Nanobody substitutions against a Bacteroidota esterase

The target was an esterase from Bacteroidota, possibly a single domain of it: MLLCALLSGLFFYHKGAQRKSQRHSKEINLDMSFTAKYTVGIGDINYGGHLGNDKALIIFHDARIQFLNNFGLTELNIGESKGIIMVDAQIKYLGQVSLHDELEVDINIEVENTKKFVVNYLVKNAKTHKDVISGTTGMLCFDYTDQKVKQLPETFVNLFE

The starting binder was a nanobody (VHH), numbered sequentially rather than by an antibody scheme: QVQLVESGGGLVQPGGSLRLSCAASGSNYRVFGSGWYRQAPGKQRELVAHIRWNGKIKYADSVKGRFTISRDNAKNTVYLQMNSLKPEDTAVYYCNEIFVSDDPSVPPGAGLGKSWGQGTQVTVSS

All structures and binding outcomes described here came from computation, and none was measured experimentally.

The first design, K56D in the binder's CDR2, gave a predicted loss. Lys56 had made no consistent contact with the target, yet with aspartate there the complex could not be modelled reliably. The substitution reversed a charge, but the contacts did not explain the result. The starting binder remained the parent sequence.

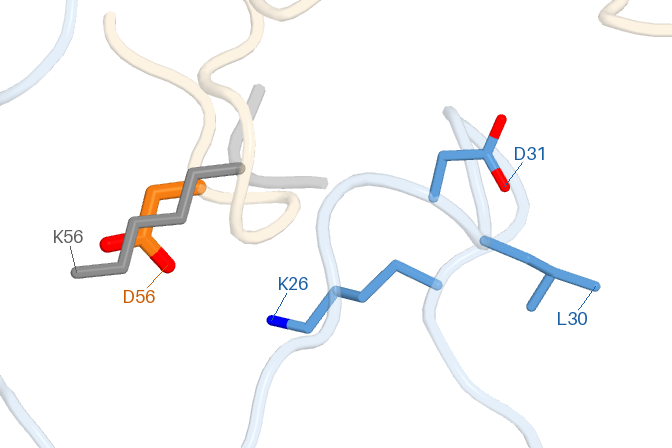
Binder substitution K56D is shown with the old side chain in gray, the new one in orange, and target Lys26, Leu30 and Asp31 in blue. Throughout, dashed lines are the polar contacts of just the one model drawn; the text goes by what most predictions agree on, which may be fewer bonds.

A110E, in CDR3, was superior by the score and was carried forward. Ala110 had only grazed target Asn77, and Glu110 lay just as lightly against Gly72, Asn77 and Ser81. The binder shifted, so that its Trp53 lost a hydrogen bond to the backbone of target Leu159 and its Pro108 no longer rested on target Thr74. Glutamate may have suited this polar edge of the site, though no firm new contact accounted for the gain.

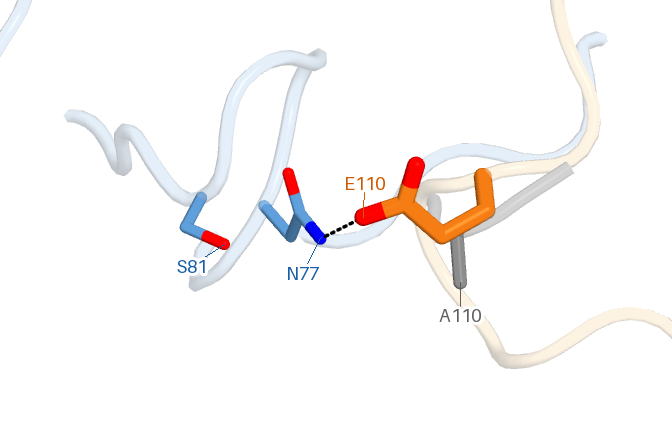
Binder substitution A110E is shown beside target Asn77 and Ser81.

P108F, in the same loop, brought a large predicted loss and was dropped. In the parent sequence, Pro108 had brushed target Gly72, Thr74 and Asn77, whereas the variant had no dependable placement on the target. Proline restricts the backbone, so it may have been shaping CDR3 despite its light contacts. Alternatively, there may have been too little room for an aromatic ring.

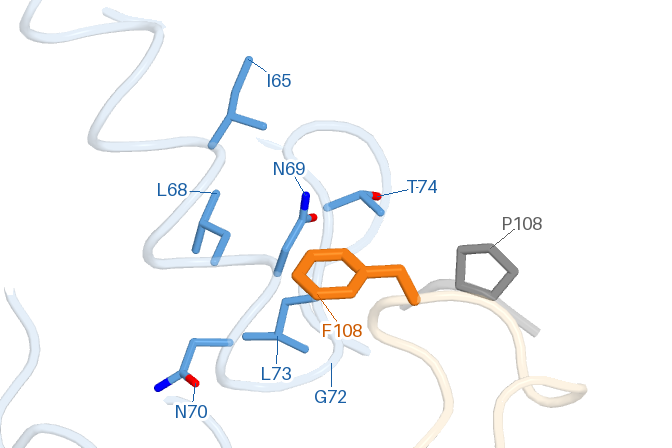
The P108F variant is laid onto the parent's pose, with target residues including Gly72, Leu73 and Thr74.

The design with G109N, also in CDR3, was far inferior by the score. The backbone of Gly109 had formed a hydrogen bond with the backbone of target Gly72, and with asparagine the binding pose became uncertain. Glycine permits close approach and backbone angles that most residues disfavor, either of which this pairing may have required. Gly109 was kept.

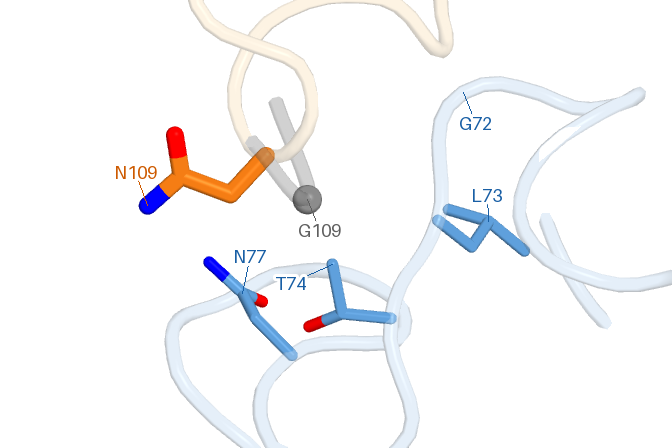
The G109N variant is overlaid on the parent's pose near target Gly72, Leu73, Thr74 and Asn77.

A predicted loss followed L112M, further along CDR3. Leu112 had nestled against target Leu73, Thr155 and Leu159, a largely nonpolar patch where a loop meets a helix. The methionine design could not be placed with confidence and was set aside. Since both side chains are hydrophobic, the patch probably favored the branched shape of leucine over a longer, more flexible chain.

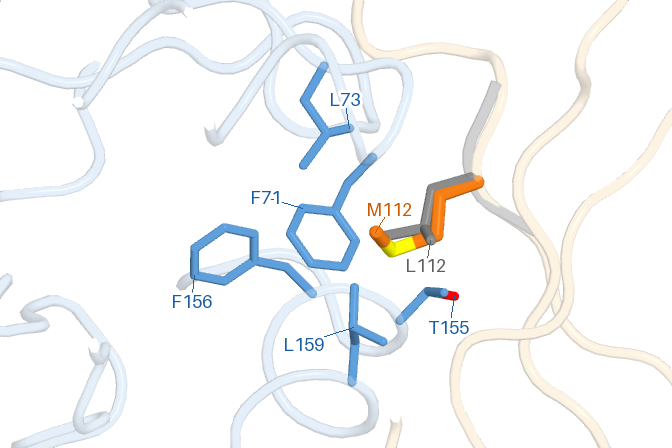
The L112M variant is laid onto the parent's pose among target Phe71, Leu73, Thr155, Phe156 and Leu159.

In CDR1, F32P produced a predicted gain and entered the parent sequence. Phe32 had lain against target Asn70 and Phe71, while Pro32 kept Phe71 and met Met32 and Leu159, a more uniformly hydrophobic set of partners. The pose moved, and binder Gly111 gained a main-chain hydrogen bond with the backbone of target Gly72. A compact side chain may have let the binder settle more snugly on this surface.

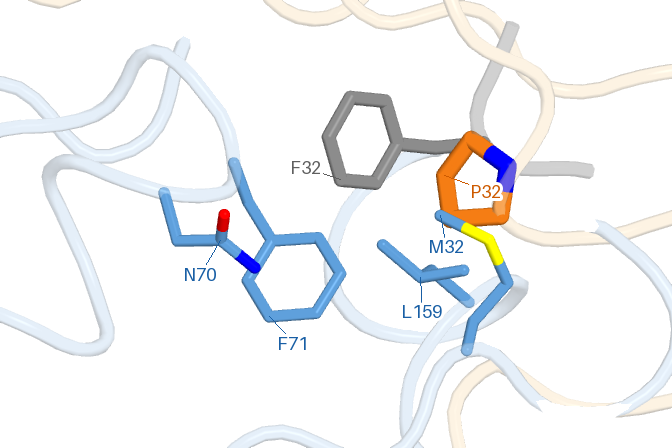
Binder substitution F32P appears with target Met32, Asn70, Phe71 and Leu159.

G111Y, in CDR3, proved much inferior by the score and was not retained. Tyr111 leaned on target Gly72 but lacked the backbone hydrogen bond that glycine had made to it. The binder moved, losing the bond from its Gly109 to Gly72 as well, while its Tyr29 and Val31 came against target Ile28. That new packing apparently could not make up for the lost pairing between the loops.

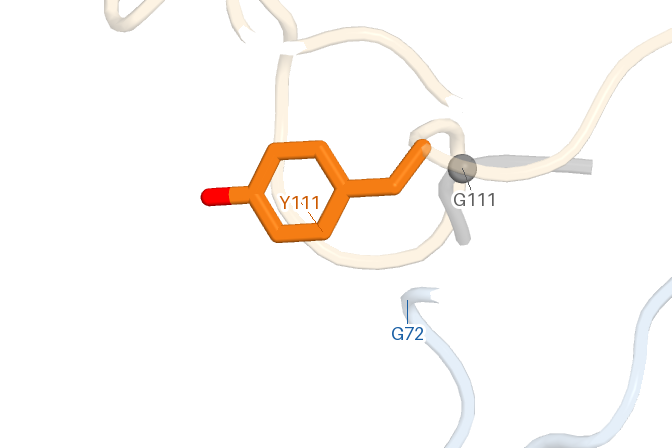
Binder substitution G111Y is drawn next to target Gly72.

At the same position, G111R gave a predicted gain and became part of the parent sequence. Although the pose shifted, Arg111 preserved the backbone hydrogen bond with target Gly72 and added packing against that residue. Position 111 therefore did not need glycine. Tyrosine and arginine both touched Gly72, so the likelier distinction was that the flexible arginine could do so with the backbone pairing intact.

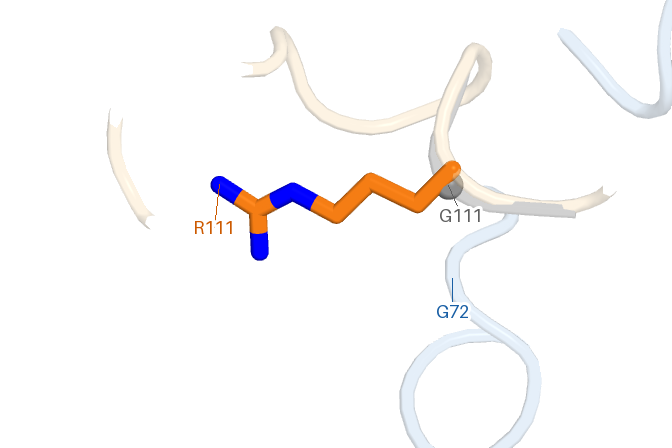
G111R is shown at target Gly72, with the earlier binder laid onto the new pose.

The CDR3 substitution G113F was superior by the score and was also adopted. Gly113 had made only glancing contact with target Thr155, and the much larger phenylalanine did no more. The contacts left this gain unexplained, although replacing glycine could have made the loop less flexible.

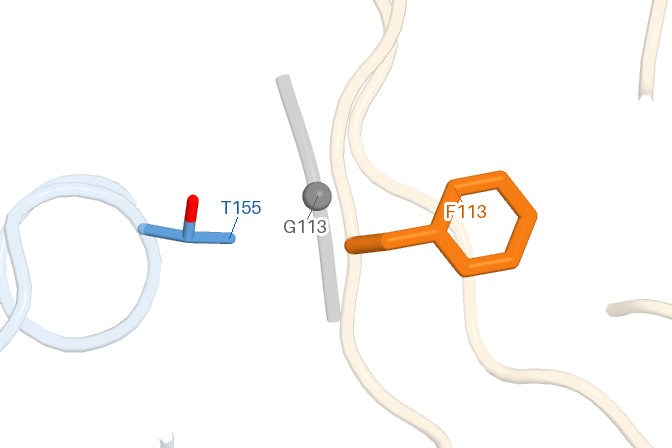
Binder substitution G113F is shown near target Thr155.

V100A, earlier in CDR3, caused a large predicted loss. Val100 had sat against the ring of target Phe71, which alanine scarcely reached. The pose changed, and backbone hydrogen bonds disappeared between binder Gly109 and target Asn77 and between binder Arg111 and target Gly72. Valine seemed both to cover a hydrophobic surface and to brace the rest of the loop, and it stayed in the parent sequence.

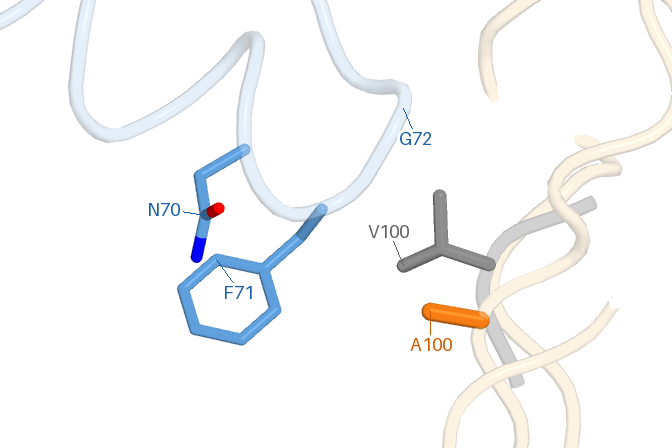
Binder substitution V100A appears beside target Asn70, Phe71 and Gly72.

With K114Q, near the end of CDR3, the design made a predicted gain and became the parent sequence. Lys114 had formed a salt bridge with target Glu154. Gln114 instead rested on Thr155 and hydrogen-bonded to it and to Asn158, on the same target helix. Binder Tyr37, in the framework, and Arg52, in CDR2, also gained hydrogen bonds to Asn158, and Arg52 bonded to the backbone of target Leu159. An amide can both donate and accept hydrogen bonds, and the resulting network was probably worth more than the charge pair it replaced.

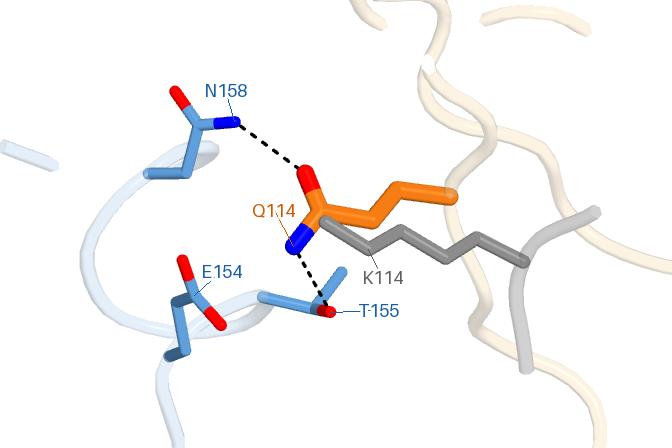
Binder substitution K114Q is drawn with target Glu154, Thr155 and Asn158.

P32A, in CDR1, left the score essentially unchanged, and proline was retained. Alanine contacted target Phe71 and Leu159, just as Pro32 did in the parent sequence. Binder Val31 picked up target Leu30 and binder Gln114 bonded to target Glu154, while binder Arg52 lost a hydrogen bond to target Asn158 along with its bond and packing at Leu159. These changes may have offset each other. The tie suggested that the earlier gain over phenylalanine owed more to small size than to the proline ring.

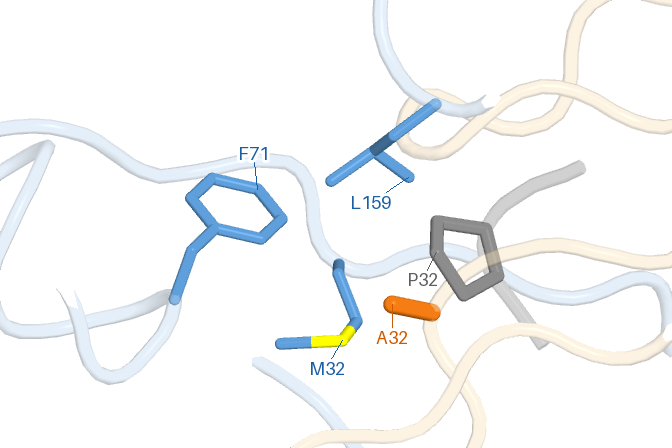
Binder substitution P32A is shown with target Met32, Phe71 and Leu159.

Another CDR1 design, Y29I, was about level with the parent sequence by the score and was not carried forward. Neither tyrosine nor isoleucine held a lasting contact with the target, consistent with a tolerant position. The pose did shift, and binder Arg111 lost its backbone bond with target Gly72, which suggested that this bond alone was not essential.

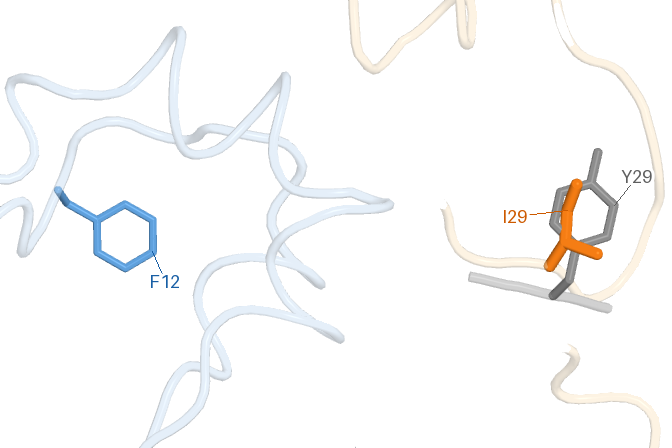
Binder substitution Y29I is drawn with target Phe12.

L112P, in CDR3, was far inferior by the score and was discarded. Leucine had bridged target Leu73, Thr155 and Leu159, but proline reached only Gly72 and Leu73, leaving the helix behind. In the altered pose, binder Tyr37 and Arg52 lost hydrogen bonds to target Asn158, and Arg52 lost its bond to the Leu159 backbone. Binder Val31 and Ile51 met target Leu30, and Arg52 bonded to the backbone of target Glu161, evidently without compensating. Together with the methionine result, this pointed to a need for both the reach and the shape of leucine.

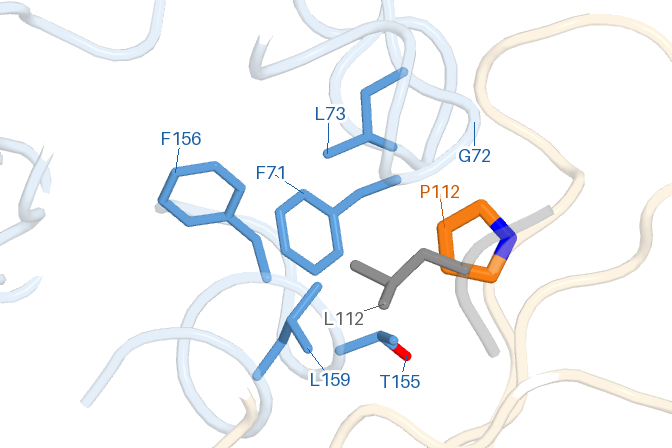
Binder substitution L112P appears among target Phe71, Gly72, Leu73, Thr155, Phe156 and Leu159.

G109E, in CDR3, resulted in a predicted loss, so the parent sequence stood. Gly109 had used its backbone to hydrogen-bond with target Gly72 and Asn77, whereas Glu109 merely skimmed Asn77, Glu80 and Ser81. The binder shifted, and its Arg111 also lost the bond to Gly72. With both a neutral and an acidic replacement faring poorly, the difficulty at position 109 was more plausibly the presence of a side chain than its charge.

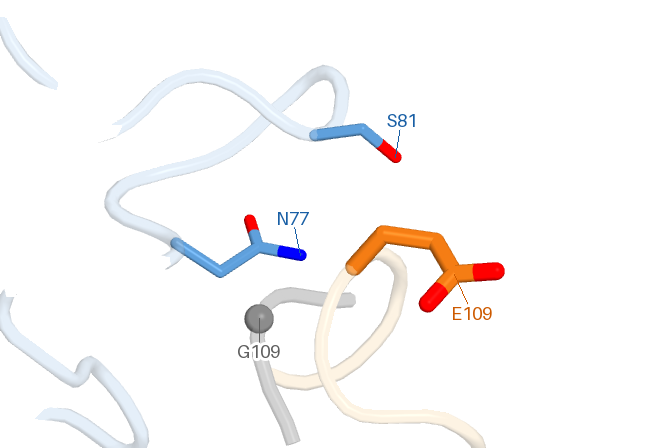
G109E is shown near target Asn77 and Ser81, with the earlier binder laid onto the new pose.

The best design overall was F32P+A110E+G111R+G113F+K114Q. It was far superior to the starting binder by the score, and its interface was predicted with confidence.

Its sequence was: QVQLVESGGGLVQPGGSLRLSCAASGSNYRVPGSGWYRQAPGKQRELVAHIRWNGKIKYADSVKGRFTISRDNAKNTVYLQMNSLKPEDTAVYYCNEIFVSDDPSVPPGERLFQSWGQGTQVTVSS

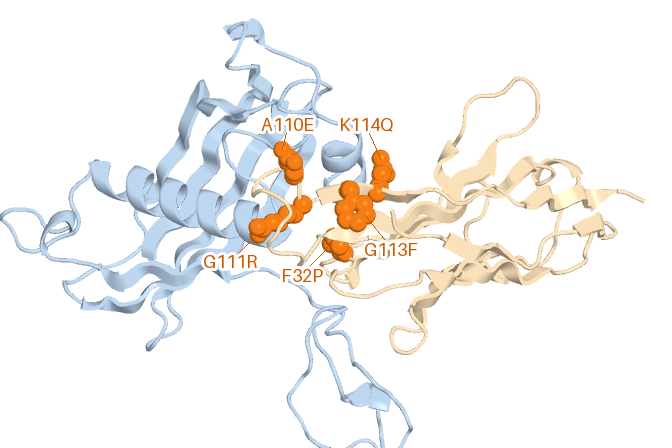
The whole final complex is shown with the target in pale blue, the binder in pale orange, and side chains that differ from the start as orange spheres.

The predictions favored a binder that covered the hydrophobic surface around target Phe71, Leu73 and Leu159 with nonpolar side chains of matching size. That meant a compact proline or alanine at binder position 32, valine at 100 and leucine at 112. Binder Trp53 spread across target Met32, Phe67, Phe71, Leu159 and Phe160, and binder Ile98 lay on Asn158 and Leu159, although neither position was varied.

Around that core, the models favored hydrogen bonds to a target loop and helix. Glycine at binder position 109 bonded through its backbone to target Gly72 and Asn77, supported by binder Arg111 at Gly72. Glutamine at binder position 114 engaged target Thr155 and Asn158, with binder Tyr37, Arg52 and Asn96 also converging on Asn158. Binder Arg30, which was not varied, bonded to target Asn70. Glu110 and Phe113 in the binder were favored for reasons their light contacts did not reveal, and position 29 accepted tyrosine or isoleucine.

The predictions argued against adding a side chain at binder position 109, shrinking Val100, or exchanging Leu112 for methionine or proline. They also disfavored phenylalanine at 32 or 108, tyrosine at 111 and aspartate at 56. Extra packing near target Ile28 or Leu30 did not appear to be worth giving up the hold on the Gly72 loop or the Asn158 helix.